# Reshaping a nanobody against a mycobacterial DUF732 protein

The target is a DUF732 domain-containing protein from Mycobacteriaceae.

Target sequence: MCLALGMVCLGGAATAAADDADYLYDLSNAGIGGPPDQLLQVGRGTCGRPRDASIAEISQSTALAEGDAAFLYDSAARFLCQ

Starting nanobody, numbered sequentially along the chain: QVKLEESGGGLVQAGGSLRLSCAASERTSSIYVMAWFRQAPGAEREFVAVISLREDYTYYADSVKGRFTISRDNAKVTVYLQMNNLKREDTAVYFCAVAVRSPFYSPNQNYDYWGQGTQVTVSS

Predicted complex (target, then binder):
């Protein structure tokens, strides 16, 4: 919490939107695309779950190759699952 | 089944330009993305560019960024590849491909339908 010096810290939605944008940008740079809300749903669904099993599930549900599913998992872990 | 027809290939001098077209047949409402790949003799097929037909998204291989532009005709299921500043290493058969099963896409995914290809030859 930012409580000093007249600063007002607005958490939640603004921080989540920046993390969402960073995740989507990371995927776009790797050539991975799709509807943004569906990409975010897939990414958030992986949080705290085992990597190898999640990669297989992502690949099956999205039809992405396993290498791209792995990239998605790792990007979600970095930006969405904090 | 979607049938794809590529056109616009040919012989061009290095530094020159060509524009490829890919037209899809009757199943326009089921196509999410269209892509270009190329294959030189003795090489594996290589991703070139992809465009979404549903969203405002394109992606290019590093080897063609700044030189090639993928675009689409909003009224038709047709995509174009404008190839500028062509180099001898761009010589290949260029293939159009489409994905119809999923709204997600990447250079590495298995595309559902492929064209027969059009030859591009860049001379010195």
């Amino acid at each position: 919490m930012c409580l000093a010096l007249g600063m007002v810290c607005l958490g939640g939605a603004a921080t989540a939107a920046a993390d969402d944008a960073d995740y989507l940008y990371d995927l776009s740079n790797a050539g991975i695309g799709g509807p943004p809300d569906q990409l975010l749903q897939v990414g958030r669904g992986t949080c705290g779950r085992p990597r190898d099993a999640s990669i297989a599930e992502i690949s099956q549900s999205t039809a992405l190759a396993e290498g791209d599913a792995a990239f998605l998992y790792d990007s979600a872990a970095r930006f969405l699952c904090q | 089944q979607v049938k794809l027809e590529e056109s616009g290939g040919g012989l061009v001098q290095a530094g020159g330009s060509l524009r490829l077209s890919c037209a899809a047949s009757e199943r326009t409402s089921s196509i999410y993305v269209m892509a270009w790949f190329r294959q030189a003799p003795g090489a594996e097929r290589e991703f070139v560019a992809v465009i979404s037909l549903r969203e405002d998204y394109t992606y290019y291989a590093d080897s063609v960024k700044g030189r090639f532009t993928i675009s689409r005709d909003n009224a038709k299921v047709t995509v174009y590849l404008q190839m500028n500043n062509l180099k001898r290493e761009d010589t290949a058969v260029y293939f159009c491909a489409v994905a119809v099963r999923s709204p997600f896409y990447s250079p590495n995914q298995n595309y559902d339908y492929w064209g027969q290809g059009t030859q591009v030859t860049v001379s010195s």

All structures here are computer models, and the binding outcomes are predicted from them rather than measured.

## CDR3 and its CDR2 neighbours

Step 1. What do Phe104His and Ser106Phe do to the starting design?

Prediction: They sharply diminish binding, leaving no reliable pose. In CDR3, Phe104 lay against target Gln38, Leu39, Thr62 and Leu64, while Ser106 hydrogen-bonded to target Asp68. Histidine is less suited to leucines and phenylalanine cannot make that bond, so either swap could be responsible.

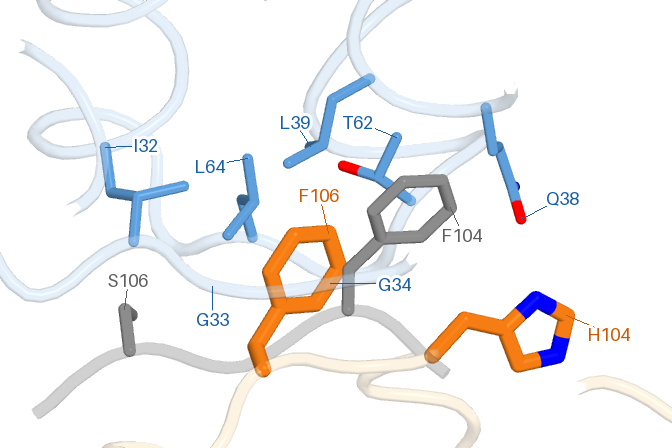
Phe104His and Ser106Phe near target Ile32, Leu39 and Leu64, with old side chains gray, new ones orange and target residues blue. Throughout, dashed lines are the polar contacts of just the one model drawn; only those that persist from model to model count as bonds in the text.

Step 2. How do Glu55Gly and Tyr105Trp fare?

Prediction: The variant scores level with the start, which remains the running best. CDR2 position 55 loses contact with target Pro35. Trp105 keeps tyrosine's backbone hydrogen bond to target Gly33 and trades contact with target Gly34 for Gly31. Either flat ring seems able to cover these glycines.

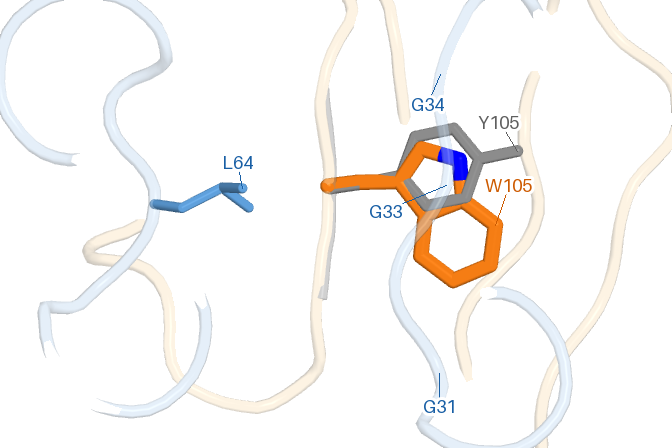
Tyr105Trp beside target Gly31, Gly33 and Gly34.

Step 3. What follows from Tyr59Met with Ser106Thr?

Prediction: The pair scores far below the running best and cannot be placed reliably. Tyr59 in CDR2 covered target Gly31, which a flexible methionine may do poorly. Threonine keeps a hydroxyl, but its methyl might crowd target Ile32 or Asp68.

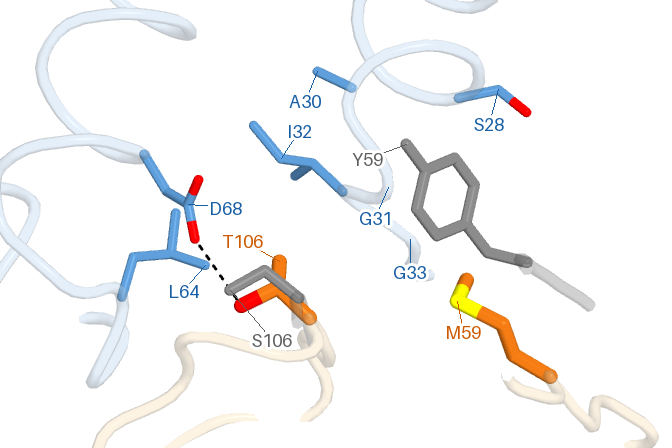
Tyr59Met and Ser106Thr near target Gly31, Ile32 and Asp68.

Step 4. What about two lysines, Tyr59Lys and Phe104Lys?

Prediction: Binding drops steeply, with no dependable pose. Both rings give way to charged chains, and burying Lys104 beside target Leu39 and Leu64 would probably be costly.

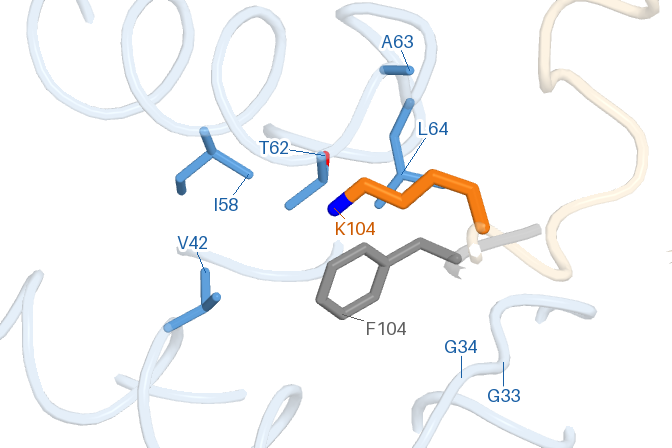
Phe104Lys overlaid on the earlier pose, near target Val42, Thr62 and Leu64.

Step 5. And Tyr59Val with Ser106Lys?

Prediction: This also scores far below the running best, its placement uncertain. Valine may be too short to reach target Gly31. Lysine could in principle pair with target Asp68, but may not fit where serine did.

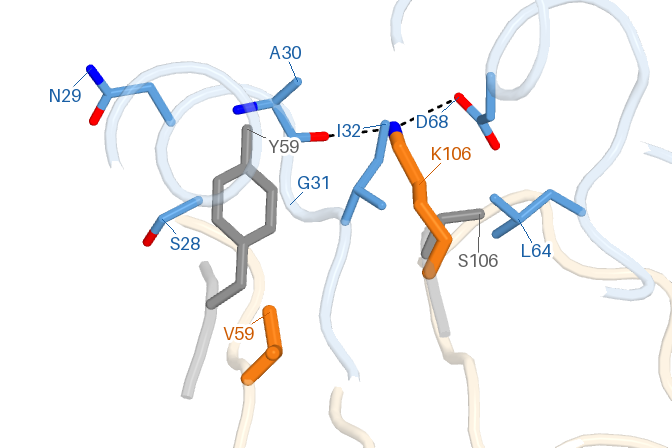
Tyr59Val and Ser106Lys near target Gly31, Ile32 and Asp68.

## Around target Pro35 and Thr62

Step 6. What happens with Ser102Gln and Pro103Gly?

Prediction: Together they diminish binding. Gln102 loses serine's hydrogen bond to the target Thr62 backbone, and Gly103 only grazes target Pro35, where proline sat against it. Binder Phe104 and Tyr105 gain contacts, but Asn108 loses its bond to target Asp68. Removing proline may loosen the loop.

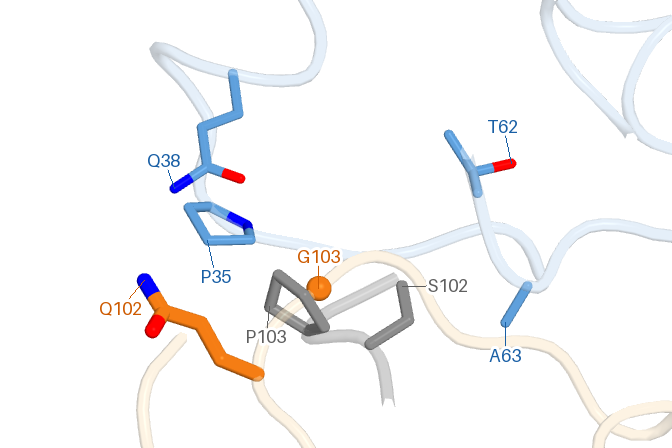
Ser102Gln and Pro103Gly near target Pro35 and Thr62.

Step 7. Where do Tyr57Glu and Ser102Asn leave the design?

Prediction: It lands far below the running best, without a trustworthy pose. Glutamate replaces a CDR2 ring resting on target Gly33 and brings negative charge toward an acidic protein. Asparagine may also miss serine's bond to target Thr62.

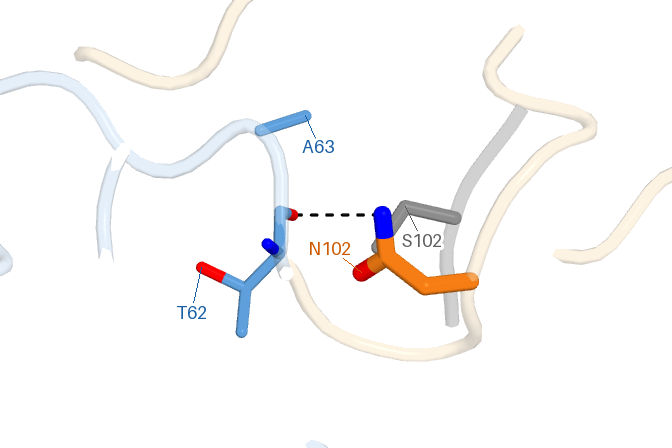
Ser102Asn beside target Thr62 and Ala63.

Step 8. How does Glu55Gly do alongside Pro103Leu?

Prediction: The combination scores below the running best. Gly55 again lets go of target Pro35, but Leu103 still touches it, and binder Phe104 adds target Pro35 and Val42. The contacts do not explain the decline. Since Glu55Gly was tolerated in step 2, lost proline rigidity is a plausible cause.

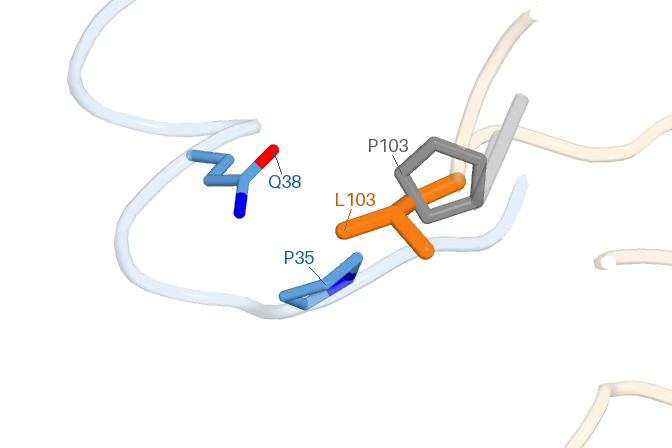
Pro103Leu beside target Pro35 and Gln38.

Step 9. What comes of Tyr57Phe and Phe104Tyr?

Prediction: They boost binding, and both enter the new running best. Phe57 extends beyond target Gly33 to Ser28, Gly31 and Ile32. Tyr104 keeps phenylalanine's contacts and adds a hydrogen bond to target Gln38, suiting a patch that mixes leucines with polar groups. Either swap may supply the gain.

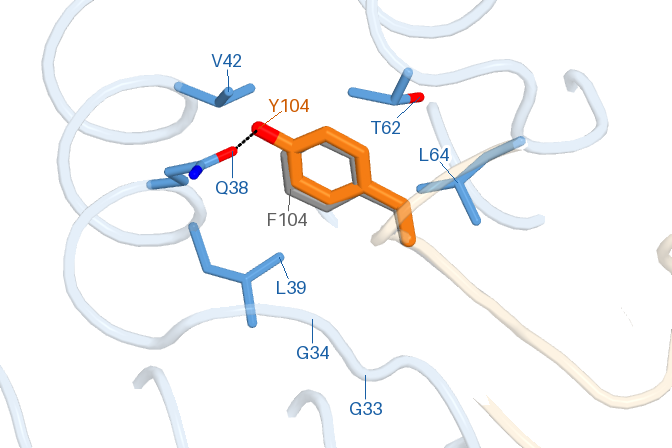
Phe104Tyr among target Gln38, Leu39, Thr62 and Leu64.

## Between target Gly33 and Asp68

Step 10. What is the effect of Tyr105His with Asn108Ser?

Prediction: Binding is greatly diminished, and no convincing pose emerges. Histidine offers less surface to target Gly33 and Gly34, while serine may not reproduce asparagine's hydrogen bond to target Asp68.

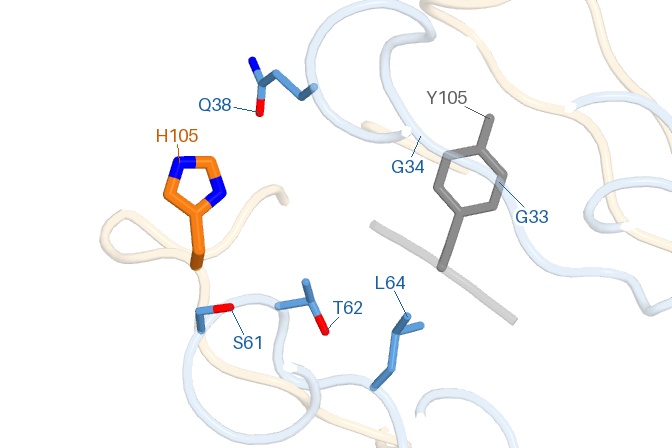
Tyr105His overlaid on the earlier pose, near target Gly33 and Gly34.

Step 11. How do Tyr105Phe and Ser106Asn compare?

Prediction: They score far below the running best. Phe105 preserves tyrosine's contacts with target Gly33 and Gly34. Asn106 presses against target Ile32, Leu64 and Asp68 but loses the hydrogen bond to Asp68. That loss is the likelier cause, though the missing tyrosine hydroxyl could matter.

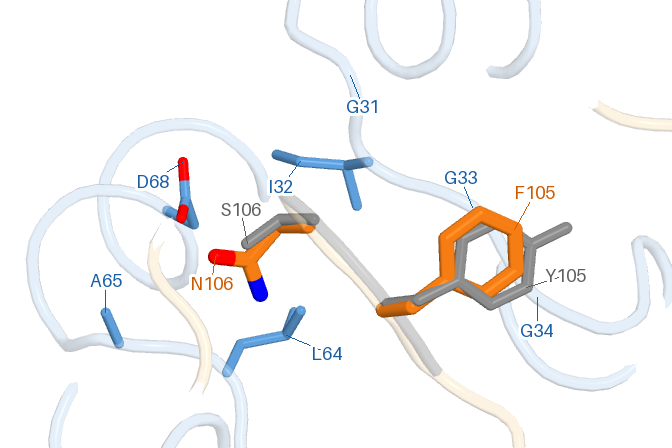
Tyr105Phe and Ser106Asn near target Gly33, Leu64 and Asp68.

Step 12. What if Tyr105Phe comes with Ser106Glu?

Prediction: Binding again falls heavily. Phe105 holds target Gly33 but slips off Gly34. Glu106 hydrogen-bonds to the target Ala65 backbone, yet puts a negative charge beside target Asp68, probably replacing serine's bond with repulsion.

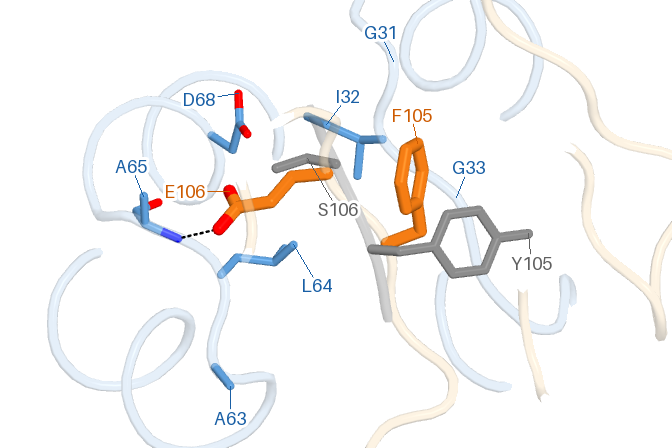
Tyr105Phe and Ser106Glu near target Gly33, Ala65 and Asp68.

## The flanks of the interface

Step 13. What do Val33Ala and Phe57His bring?

Prediction: The pair scores above the running best and is carried forward. Binder position 33, in CDR1, makes no lasting target contact either way. His57 gives up target Ile32 and Gly33, keeps Gly31, and hydrogen-bonds to both the side chain and backbone of target Ser28. A polar ring seems to suit this spot, although Ala33 could help indirectly.

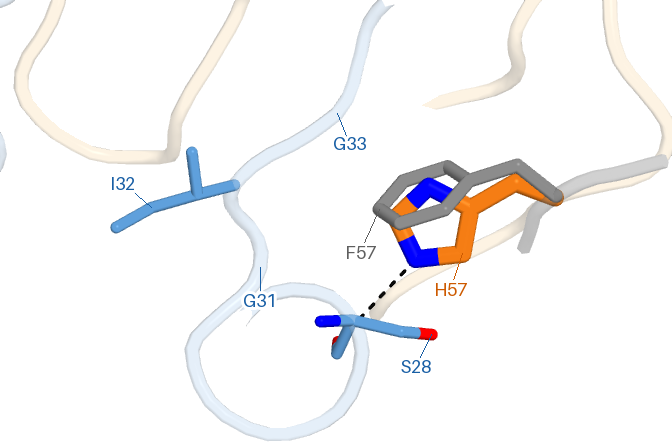
Phe57His beside target Ser28 and Gly31.

Step 14. What results from Asn108Gly and Gln109Arg?

Prediction: Binding gets a boost, and this becomes the running best. Asn108 hydrogen-bonded to target Asp68; Gly108 does so through its backbone and also bonds to the target Ala65 backbone. Arg109 rests on target Ala63, which glutamine only brushed, and binder Asn110 gains a backbone bond there. Glycine may let the loop settle closer, but its share cannot be separated from arginine's.

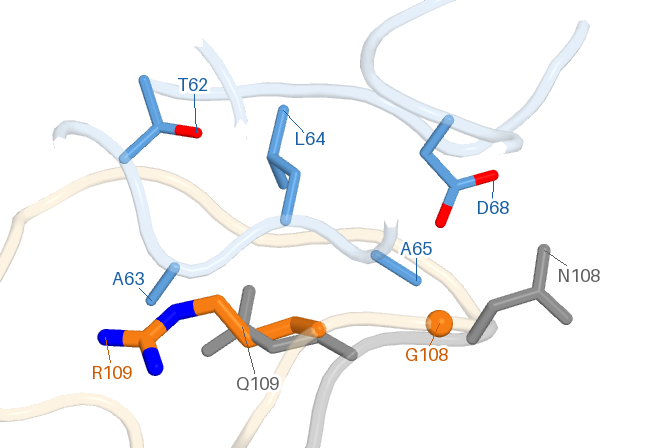
Asn108Gly and Gln109Arg near target Ala63, Ala65 and Asp68.

Step 15. How does Tyr105Trp fare with Arg109Tyr?

Prediction: The variant scores far below the running best. Trp105 retains the hold on target Gly33, and Tyr109 adds target Leu64 to Ala63. However, binder His57 loses its contact with target Gly31 and its backbone bond and packing with Ser28. The bulkier rings may shift the nanobody, or arginine's charge may be missed. Tryptophan was tolerated in step 2, though in a different background.

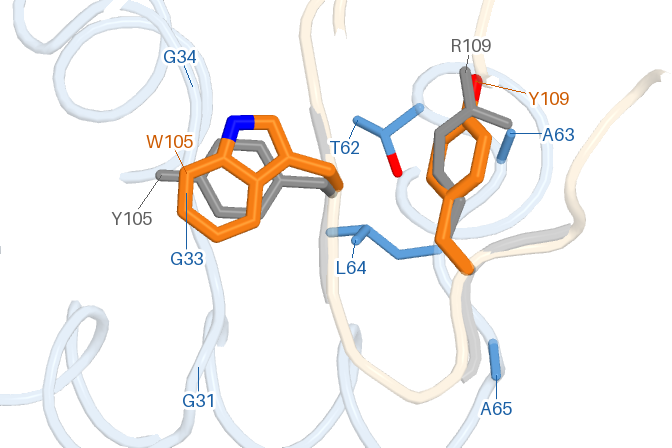
Tyr105Trp and Arg109Tyr near target Gly33, Ala63 and Leu64.

Step 16. What about Ser102Asp and Tyr105Asp?

Prediction: They strongly diminish binding, and the pose becomes unreliable. Aspartate lacks serine's hydroxyl for the target Thr62 backbone and tyrosine's ring for target Gly33. The added charges may also repel this acidic target.

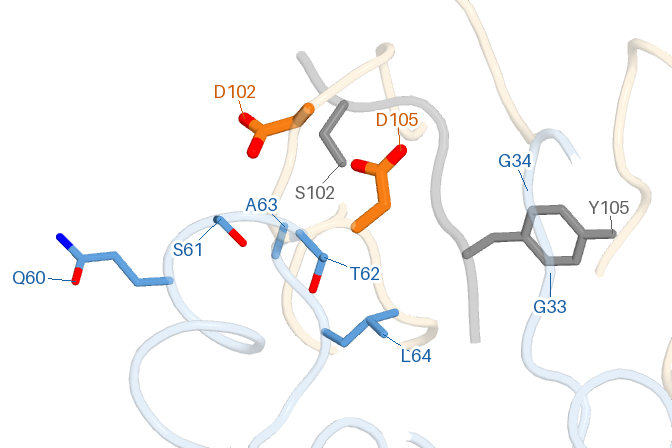
Ser102Asp and Tyr105Asp overlaid on the earlier pose, near target Gly33 and Thr62.

## The assembled interface

The best design overall comes from step 14 and carries Val33Ala, Tyr57His, Phe104Tyr, Asn108Gly and Gln109Arg. Its predicted binding is far above that of the start, and its interface is modelled with confidence.

Final sequence: QVKLEESGGGLVQAGGSLRLSCAASERTSSIYAMAWFRQAPGAEREFVAVISLREDHTYYADSVKGRFTISRDNAKVTVYLQMNNLKREDTAVYFCAVAVRSPYYSPGRNYDYWGQGTQVTVSS

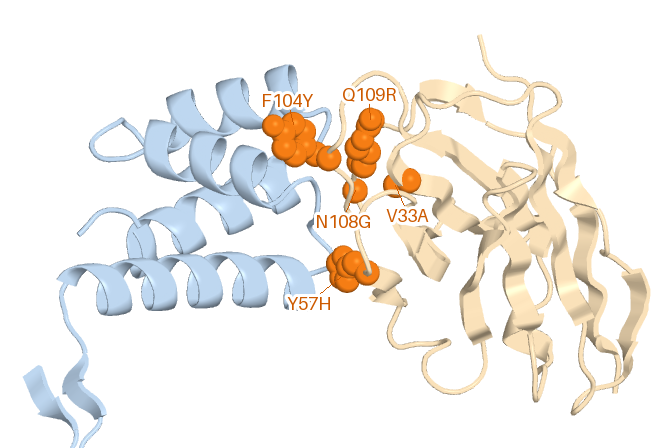
The whole final complex, with the target pale blue, the binder pale orange and side chains that differ from the start as orange spheres.

## What this target wants

The predictions favor a CDR3 that fits closely against two target loops, Gly31 to Pro35 and Ala63 to Ala65. Because swaps came in pairs, preferences at single positions are inferences.

In the binder's core, they favor Tyr104 against target Leu39 and Leu64 with a bond to Gln38, and a large aromatic at 105 over target Gly33. Small hydroxyl side chains, specifically Ser102 and Ser106, bond to target Thr62 and Asp68, while Pro103 meets target Pro35. On the flanks, they favor His57 at target Ser28, Tyr59 over target Gly31, and Gly108 with Arg109 along target Ala63 to Asp68. Binder position 55 appears more forgiving.

The changes to avoid, on these predictions, are enlarging either serine, replacing Pro103, removing the ring at 59, putting histidine or charge at 104 or 105, combining Trp105 with Tyr109, and adding acidic side chains, especially near target Asp68.